The target is a ricin B lectin domain-containing protein from Halieaceae.

Target sequence: MMKRIFFVSAMYLAFTAPAQAVEFNTDALKSMQEEGHKIVAESQGARSYKASNGECLDFKGNGLLLAKCNDKKNSQNWTMDDKQRLVANNGRCIGGSNLQECSNAKAQKWTHDGQQRLISNARKCLQPQGNPPESGARVVAGNCSKSDHLVWK

Starting minibinder: SEAERRLARAERAIRFHEELIAALERDAPDEEIEELERQAAEAVESVEEMLRENGVDVEPYVVPPGAPAYLYRRFLDILRRLAEQLAAQ

Structure prediction before any mutation:
Amino acid sequence: MMKRIFFVSAMYLAFTAPAQAVEFNTDALKSMQEEGHKIVAESQGARSYKASNGECLDFKGNGLLLAKCNDKKNSQNWTMDDKQRLVANNGRCIGGSNLQECSNAKAQKWTHDGQQRLISNARKCLQPQGNPPESGARVVAGNCSKSDHLVWK
Amino acid sequence: SEAERRLARAERAIRFHEELIAALERDAPDEEIEELERQAAEAVESVEEMLRENGVDVEPYVVPPGAPAYLYRRFLDILRRLAEQLAAQ
């Protein structure tokens, strides 16, 4: 099923209508439409992150962990926002080894690099504990390396 | 009045988005989130229908399920701006 945000083509309607019960500001409607496009584009970038043991990045409370991948679990759906933060479905951000209120801290800025690691601007890599990680492993920000257990697919 | 009915559609969409955001932020069960997503989407469709009835050419557009709370909050800001225009009538 396709889902849509409403968009308004105000140019033709605002100029020619006789006295209408509703008057819409053409520039405001265009601005709302443009913002709606950005919102949908950003939401389509939401994804899961799969660790080397085949489990997915998840959270419980403020803690990060691996869990069996499940497309229907909203806690496994992550958005990289326009400030490079990894945002959970509840709107909190990964900062270091935990979910936190979103801020501009370096520990909340992440890059999914060409080696598929999640590296923060605090120079730490998001990684499950253990190599190879066990089922349900805690996820922490630790020292970066080229180890396979730092890879997120 | 017709102006009151138009505003009521926007206010209903605002309320469901506020409920959805609150549910997301408190880590509500997935079933609750999914139902609120459905209700929020239906409320937006009603707003789009109202806009078309008033001569505004609107293509339907729906936020995909699974969007995080902050994106629904930005969309809520759009609905609030629309409600302000309707309330000024």

All structures and effects on binding described here came from computational prediction, not from experiments.

## Mutant 1: D30T + V56L + R74Y

Our model suggested that D30T + V56L + R74Y severely hindered recognition of the target. In the starting design, our first reference, D30 hydrogen-bonded to target N74, V56 rested on target F24, and R74 lay against target I39 while forming salt bridges with E35 and E42. The mutant could not be placed reliably. Losing arginine's charge was a plausible cause, but the three mutations could not be judged separately.

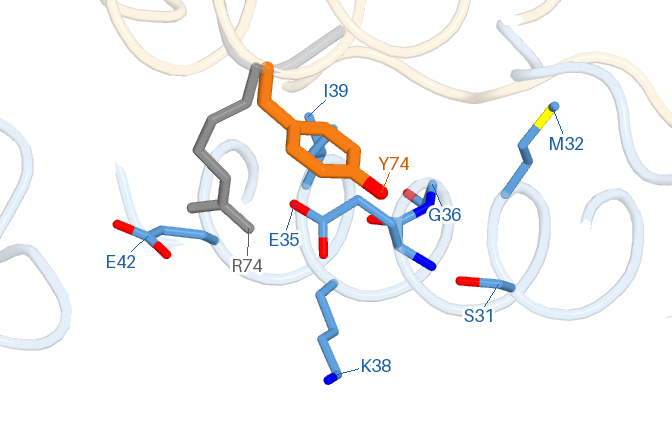
R74Y laid onto the reference pose near target E35, I39 and E42, with the old side chain gray, the new one orange and target residues blue. These views use one predicted model apiece and draw its polar contacts as dashes; the text counts only contacts that most of the models share.

## Mutant 2: D27N

For D27N, the predicted verdict was an improved binder. In the loop after helix 1, D27 had hydrogen-bonded to target N90 and formed a salt bridge with target R92. The neutral amide kept only the hydrogen bond. Elsewhere, binder D30 gained a bond to the backbone of target N74, and binder E59 engaged target H37, which may have outweighed the lost charge pair. This mutant became the reference.

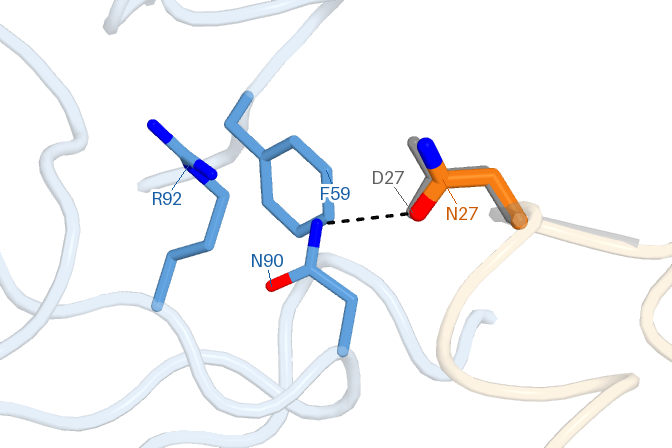
D27N with target F59, N90 and R92.

## Mutant 3: L82F

With L82F, predicted binding deteriorated relative to the reference. On helix 3, L82 had touched target F24, and the larger ring reached L29 and M32 as well. However, binder V56 lost target L29 and binder R81 lost target M32. In this background, the ring may have taken over its neighbors' contacts more than it added to them.

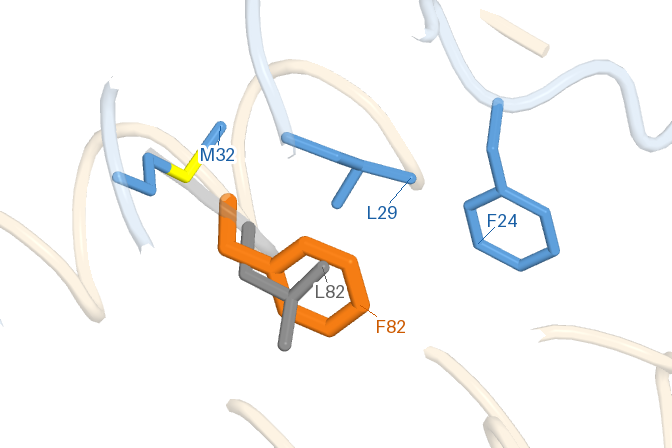
L82F with target F24, L29 and M32.

## Mutant 4: L71K

The expected effect of L71K on affinity was strongly detrimental. L71, early in helix 3, had nestled against I39, E42 and S43 on a target helix. With lysine, the model found no trustworthy binding arrangement. Although the nearby glutamate offered a possible charge partner, the site probably needed leucine's branched, nonpolar surface.

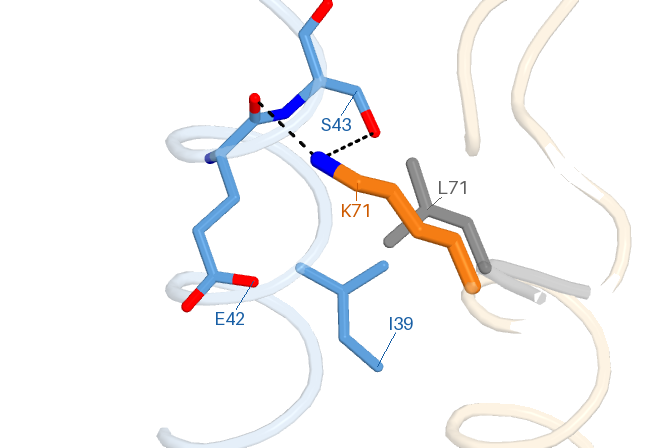
L71K with target I39, E42 and S43.

## Mutant 5: E25Y + E59Q + Q89E

In the E25Y + E59Q + Q89E mutant, modelled recognition was far poorer than in the reference. Binder position 25 only grazed target N90 with either side chain. Binder E59 had hydrogen-bonded to target H37, which glutamine merely brushed. The terminal Q89 had touched target V22 and bonded to the E23 backbone, while glutamate did neither, perhaps repelled by E23. Binder D30 and Q85 also lost hydrogen bonds, so the damage was widespread and no single mutation could be blamed.

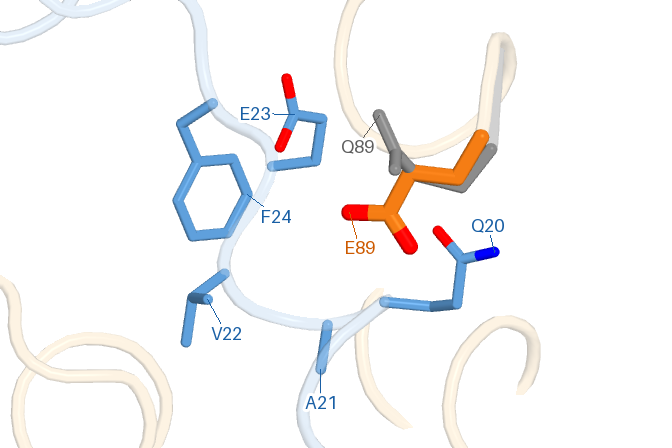
Q89E with target V22, E23 and F24.

## Mutant 6: A67N

A67N seemed, in the prediction, to hurt binding greatly. A67, in the loop just before helix 3, had made only glancing contact with target S43 and N77. Asparagine formed a hydrogen bond to S43, but the binder shifted, and its D30 lost the bonds to target N74. A new hydrogen bond can be a poor trade if making room for it moves the rest of the interface.

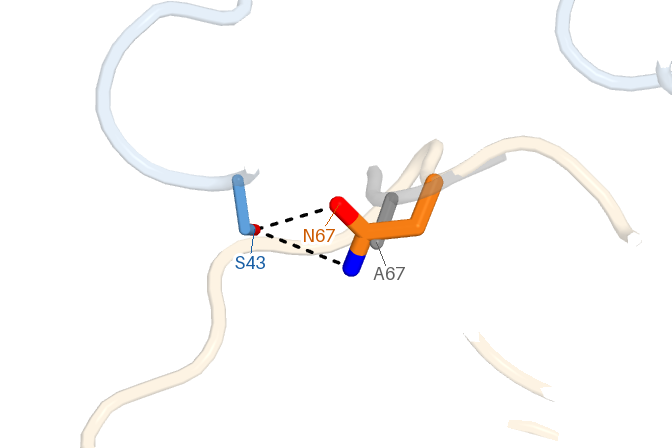
A67N with target S43.

## Mutant 7: L51W + P68T + A69Y

The model suggested that L51W + P68T + A69Y sharply hindered recognition. On helix 2, tryptophan left L51's partner, target F24, for L29 and Q33. Threonine lost proline's contacts with target T79 and N89. Tyrosine lay against target N90 and G91, but the backbone hydrogen bond from A69 to target N89 disappeared. The binder shifted, possibly to accommodate the bulky rings, though the individual effects were unresolved.

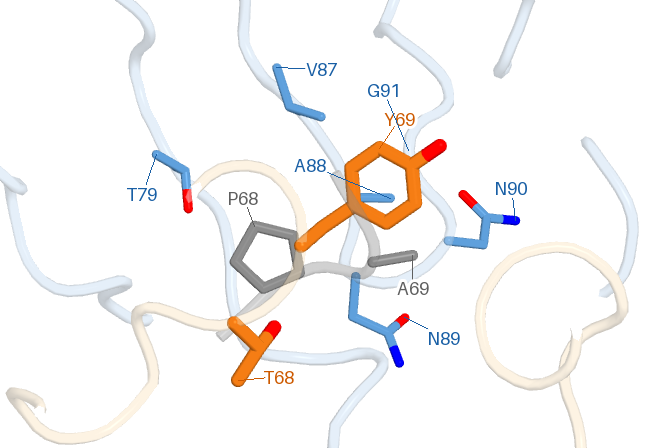
A69Y + P68T with target T79, N89, N90 and G91.

## Mutant 8: R74M

The computed verdict on R74M was a badly impaired binder. Methionine can mimic the nonpolar stem of arginine, which lay against target I39, but cannot form salt bridges with target E35 and E42. No dependable complex emerged. This single mutation supported the suspicion from mutant 1 that the binder needed a positive charge here.

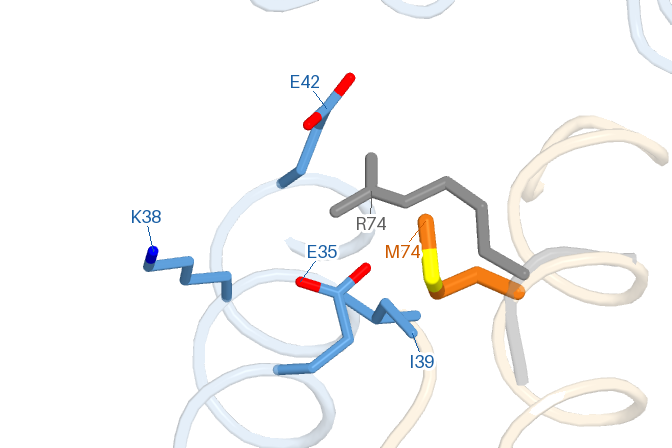
R74M laid onto the reference pose near target E35, I39 and E42.

## Mutant 9: E59Y + I78M + Q89N

With E59Y + I78M + Q89N, predicted binding persisted about unchanged. Tyrosine gave up E59's hydrogen bond to target H37. On helix 3, methionine kept I78's contacts with target M32 and E35 and extended to G36. The terminal asparagine lost target V22 but still bonded to the E23 backbone. Gains and losses may have cancelled, and the reference stayed as it was.

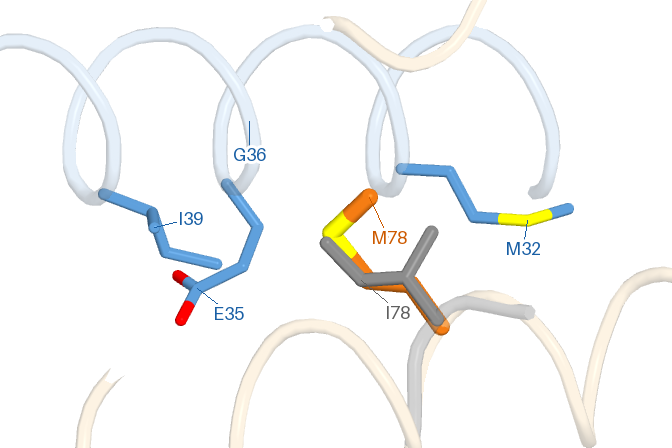
I78M with target M32, E35, G36 and I39.

## Mutant 10: L51F

The expected effect of L51F on affinity was detrimental. Phenylalanine kept leucine's contact with target F24 and added L29. Yet binder V56 lost target F24, R81 lost target M32, and Q85 lost its bond to the target N25 backbone. Extra bulk at position 51 probably disturbed the neighbors sharing this hydrophobic patch.

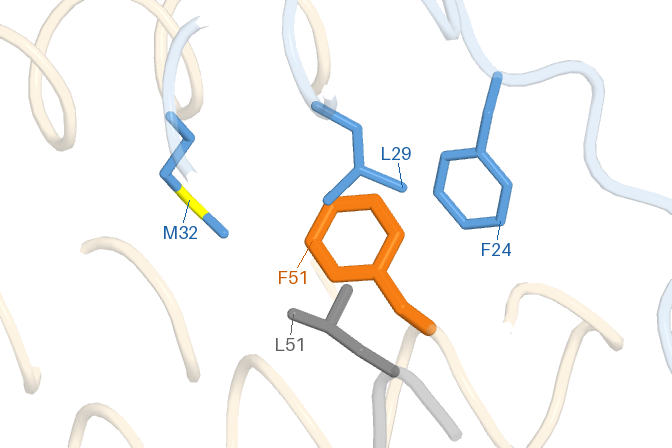
L51F with target F24, L29 and M32.

## Mutant 11: R6K + E25D + Y61F

In the R6K + E25D + Y61F mutant, predicted recognition was poorer than in the reference. Lysine loosened R6's contact with target V22, and aspartate lost E25's faint touch on target N90. Y61 had rested on target Q33 and G36, whereas phenylalanine only skimmed G36, H37 and V40. Binder N27 and D30 also lost their hydrogen bonds. Each change was chemically conservative, but together they loosened several parts of the interface.

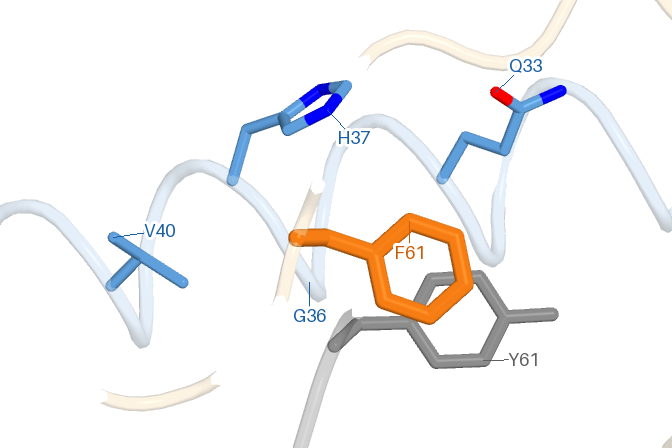
Y61F with target Q33, G36, H37 and V40.

## Mutant 12: Y61P

Y61P seemed to help modelled binding. In the loop between binder helices 2 and 3, proline traded tyrosine's contact with target Q33 for V40 while keeping G36, and binder V58 gained target L29. Glycine leaves a shallow spot on a helix, which a compact ring may suit, and proline may also have stiffened the loop. Despite lost hydrogen bonds from binder E59 and Q85, this mutant, carrying D27N + Y61P, became the reference.

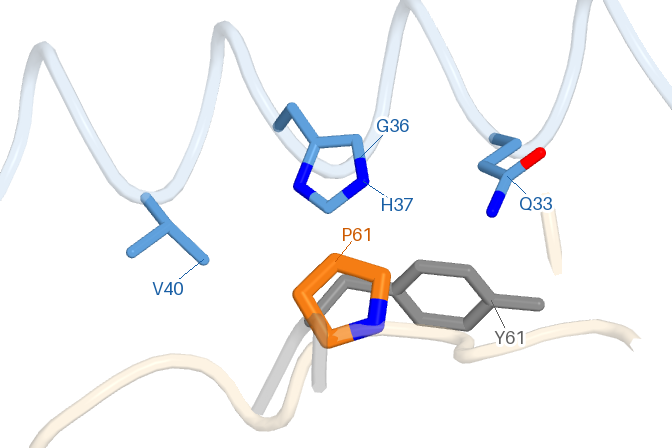
Y61P with target Q33, G36, H37 and V40.

## Mutant 13: E37Q

Our model suggested that E37Q hindered recognition. Binder E37, on helix 2, had only brushed target N74, and glutamine made no consistent contact. Binder L24 also came away from target N89. These small changes did not clearly explain the result.

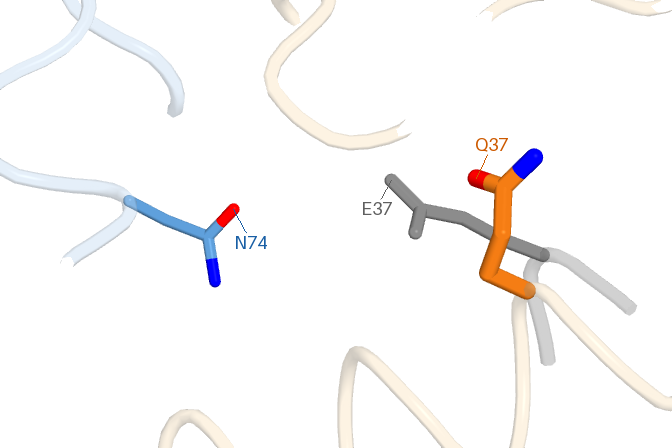
E37Q with target N74.

## Mutant 14: E53K + P68I + L71A

For E53K + P68I + L71A, the predicted verdict was a severely impaired binder. E53, on helix 2, had no regular target partner, but P68 had rested on target T79 and N89, and L71 on target I39, E42 and S43. The mutant could not be positioned with confidence. Losing leucine was a reasonable suspect given mutant 4, although the other mutations may have contributed.

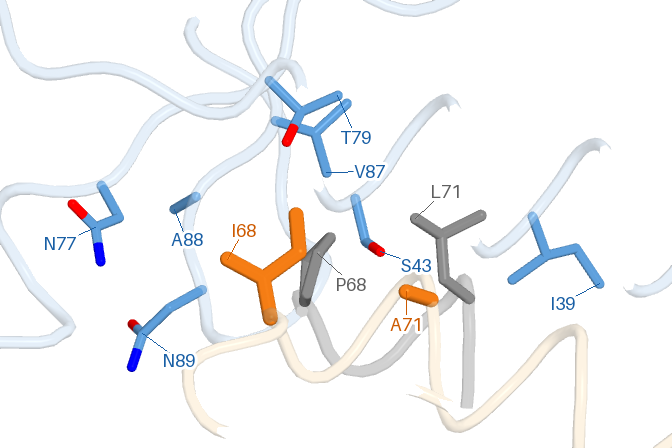
P68I + L71A with target I39, S43, T79 and N89.

## Mutant 15: F75M

With F75M, computed binding deteriorated. F75, a helical turn beyond L71, had pressed against target I39, which methionine scarcely reached. Both side chains are hydrophobic, so the broad, rigid shape of the ring was probably what mattered.

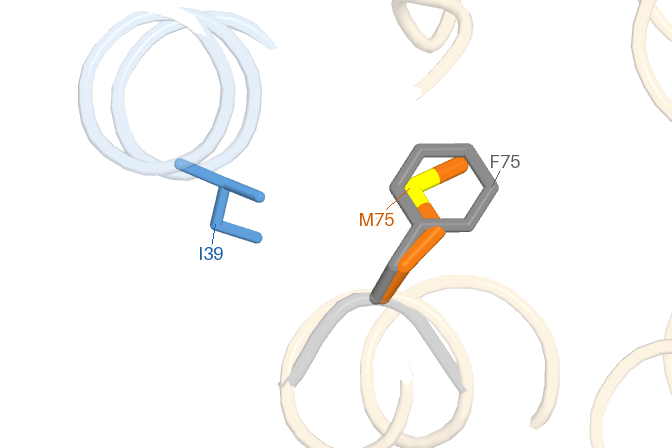
F75M with target I39.

## Mutant 16: E25Q + E48Q + L82F

The expected effect of E25Q + E48Q + L82F on affinity was beneficial. Binder position 25 still only grazed target N90, and position 48 still had no stable partner. F82 again spanned target F24, L29 and M32. Binder R81 took over the salt bridge to target E35 from R74, and binder E59 gained a backbone hydrogen bond to target Q33.

L82F alone had lowered predicted binding in mutant 3, so the difference may have come from the two removed negative charges, the presence of P61, or both. All three mutations entered the new reference.

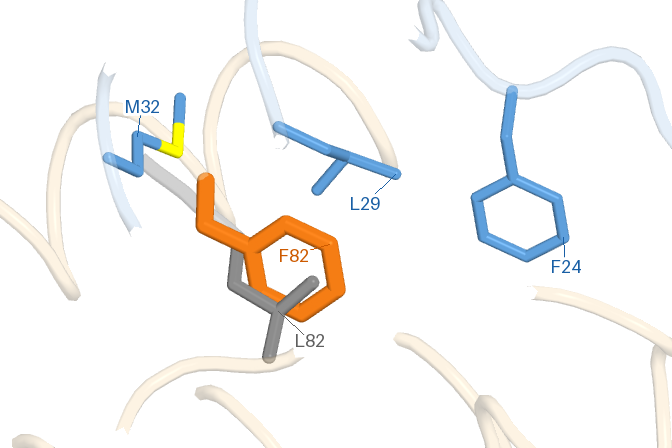
L82F with target F24, L29 and M32.

## Mutant 17: A67I

In the A67I mutant, predicted recognition was far poorer than in the reference, and the mutation was not kept. Isoleucine made firmer contact with target S43 than alanine had, but binder Y70 lost target T79 and D81. Since polar asparagine had also fared badly here, size was the likelier problem than polarity.

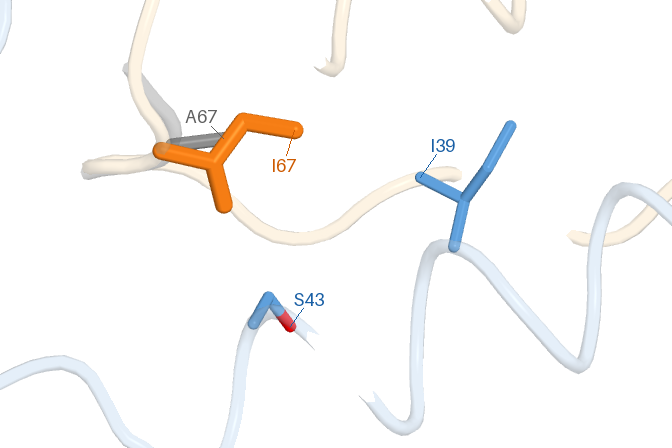
A67I with target I39 and S43.

## The final design

The best design was mutant 16, carrying E25Q + D27N + E48Q + Y61P + L82F. Its predicted binding was far better than that of the starting design, and its interface was modelled with confidence.

Final sequence: SEAERRLARAERAIRFHEELIAALQRNAPDEEIEELERQAAEAVESVQEMLRENGVDVEPPVVPPGAPAYLYRRFLDILRRFAEQLAAQ

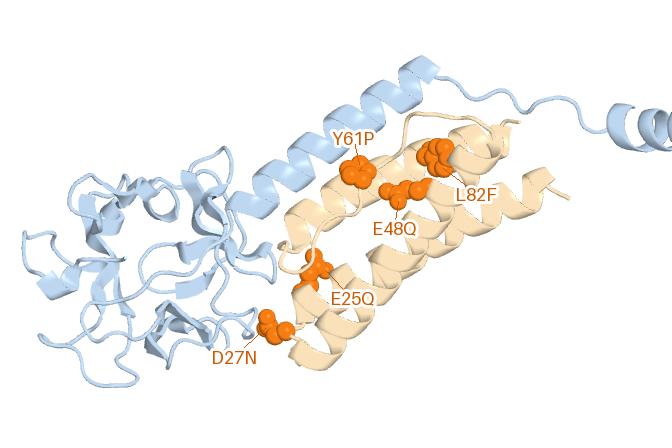
The final complex, with the target pale blue, the binder pale orange and side chains that differ from the start shown as orange spheres.

## What the target wants

The predictions favored an interface built around binder helix 3. They preferred leucine at 71 and phenylalanine at 75 against target I39, and arginine at 74 to pair with target E42. Binder I78 covered target M32, while R81 paired with target E35.

Just ahead of these, the favored designs kept a small alanine at binder position 67, P68 against target T79 and N89, a backbone bond from A69 to target N89, and Y70 bonded to target E42. Positions 68 to 70 were never varied alone, so their requirements were less certain. The models also preferred proline at 61, over target G36 and V40, and asparagine at 27, beside target N90.

Around target F24, the predictions favored nonpolar side chains of moderate size, as in binder L51, V56 and L86. Phenylalanine at 82 was favored only alongside other mutations. The changes to avoid were removing the charge at 74, putting lysine at 71 or methionine at 75, and enlarging 51 or 67, where a new local contact repeatedly came with losses elsewhere.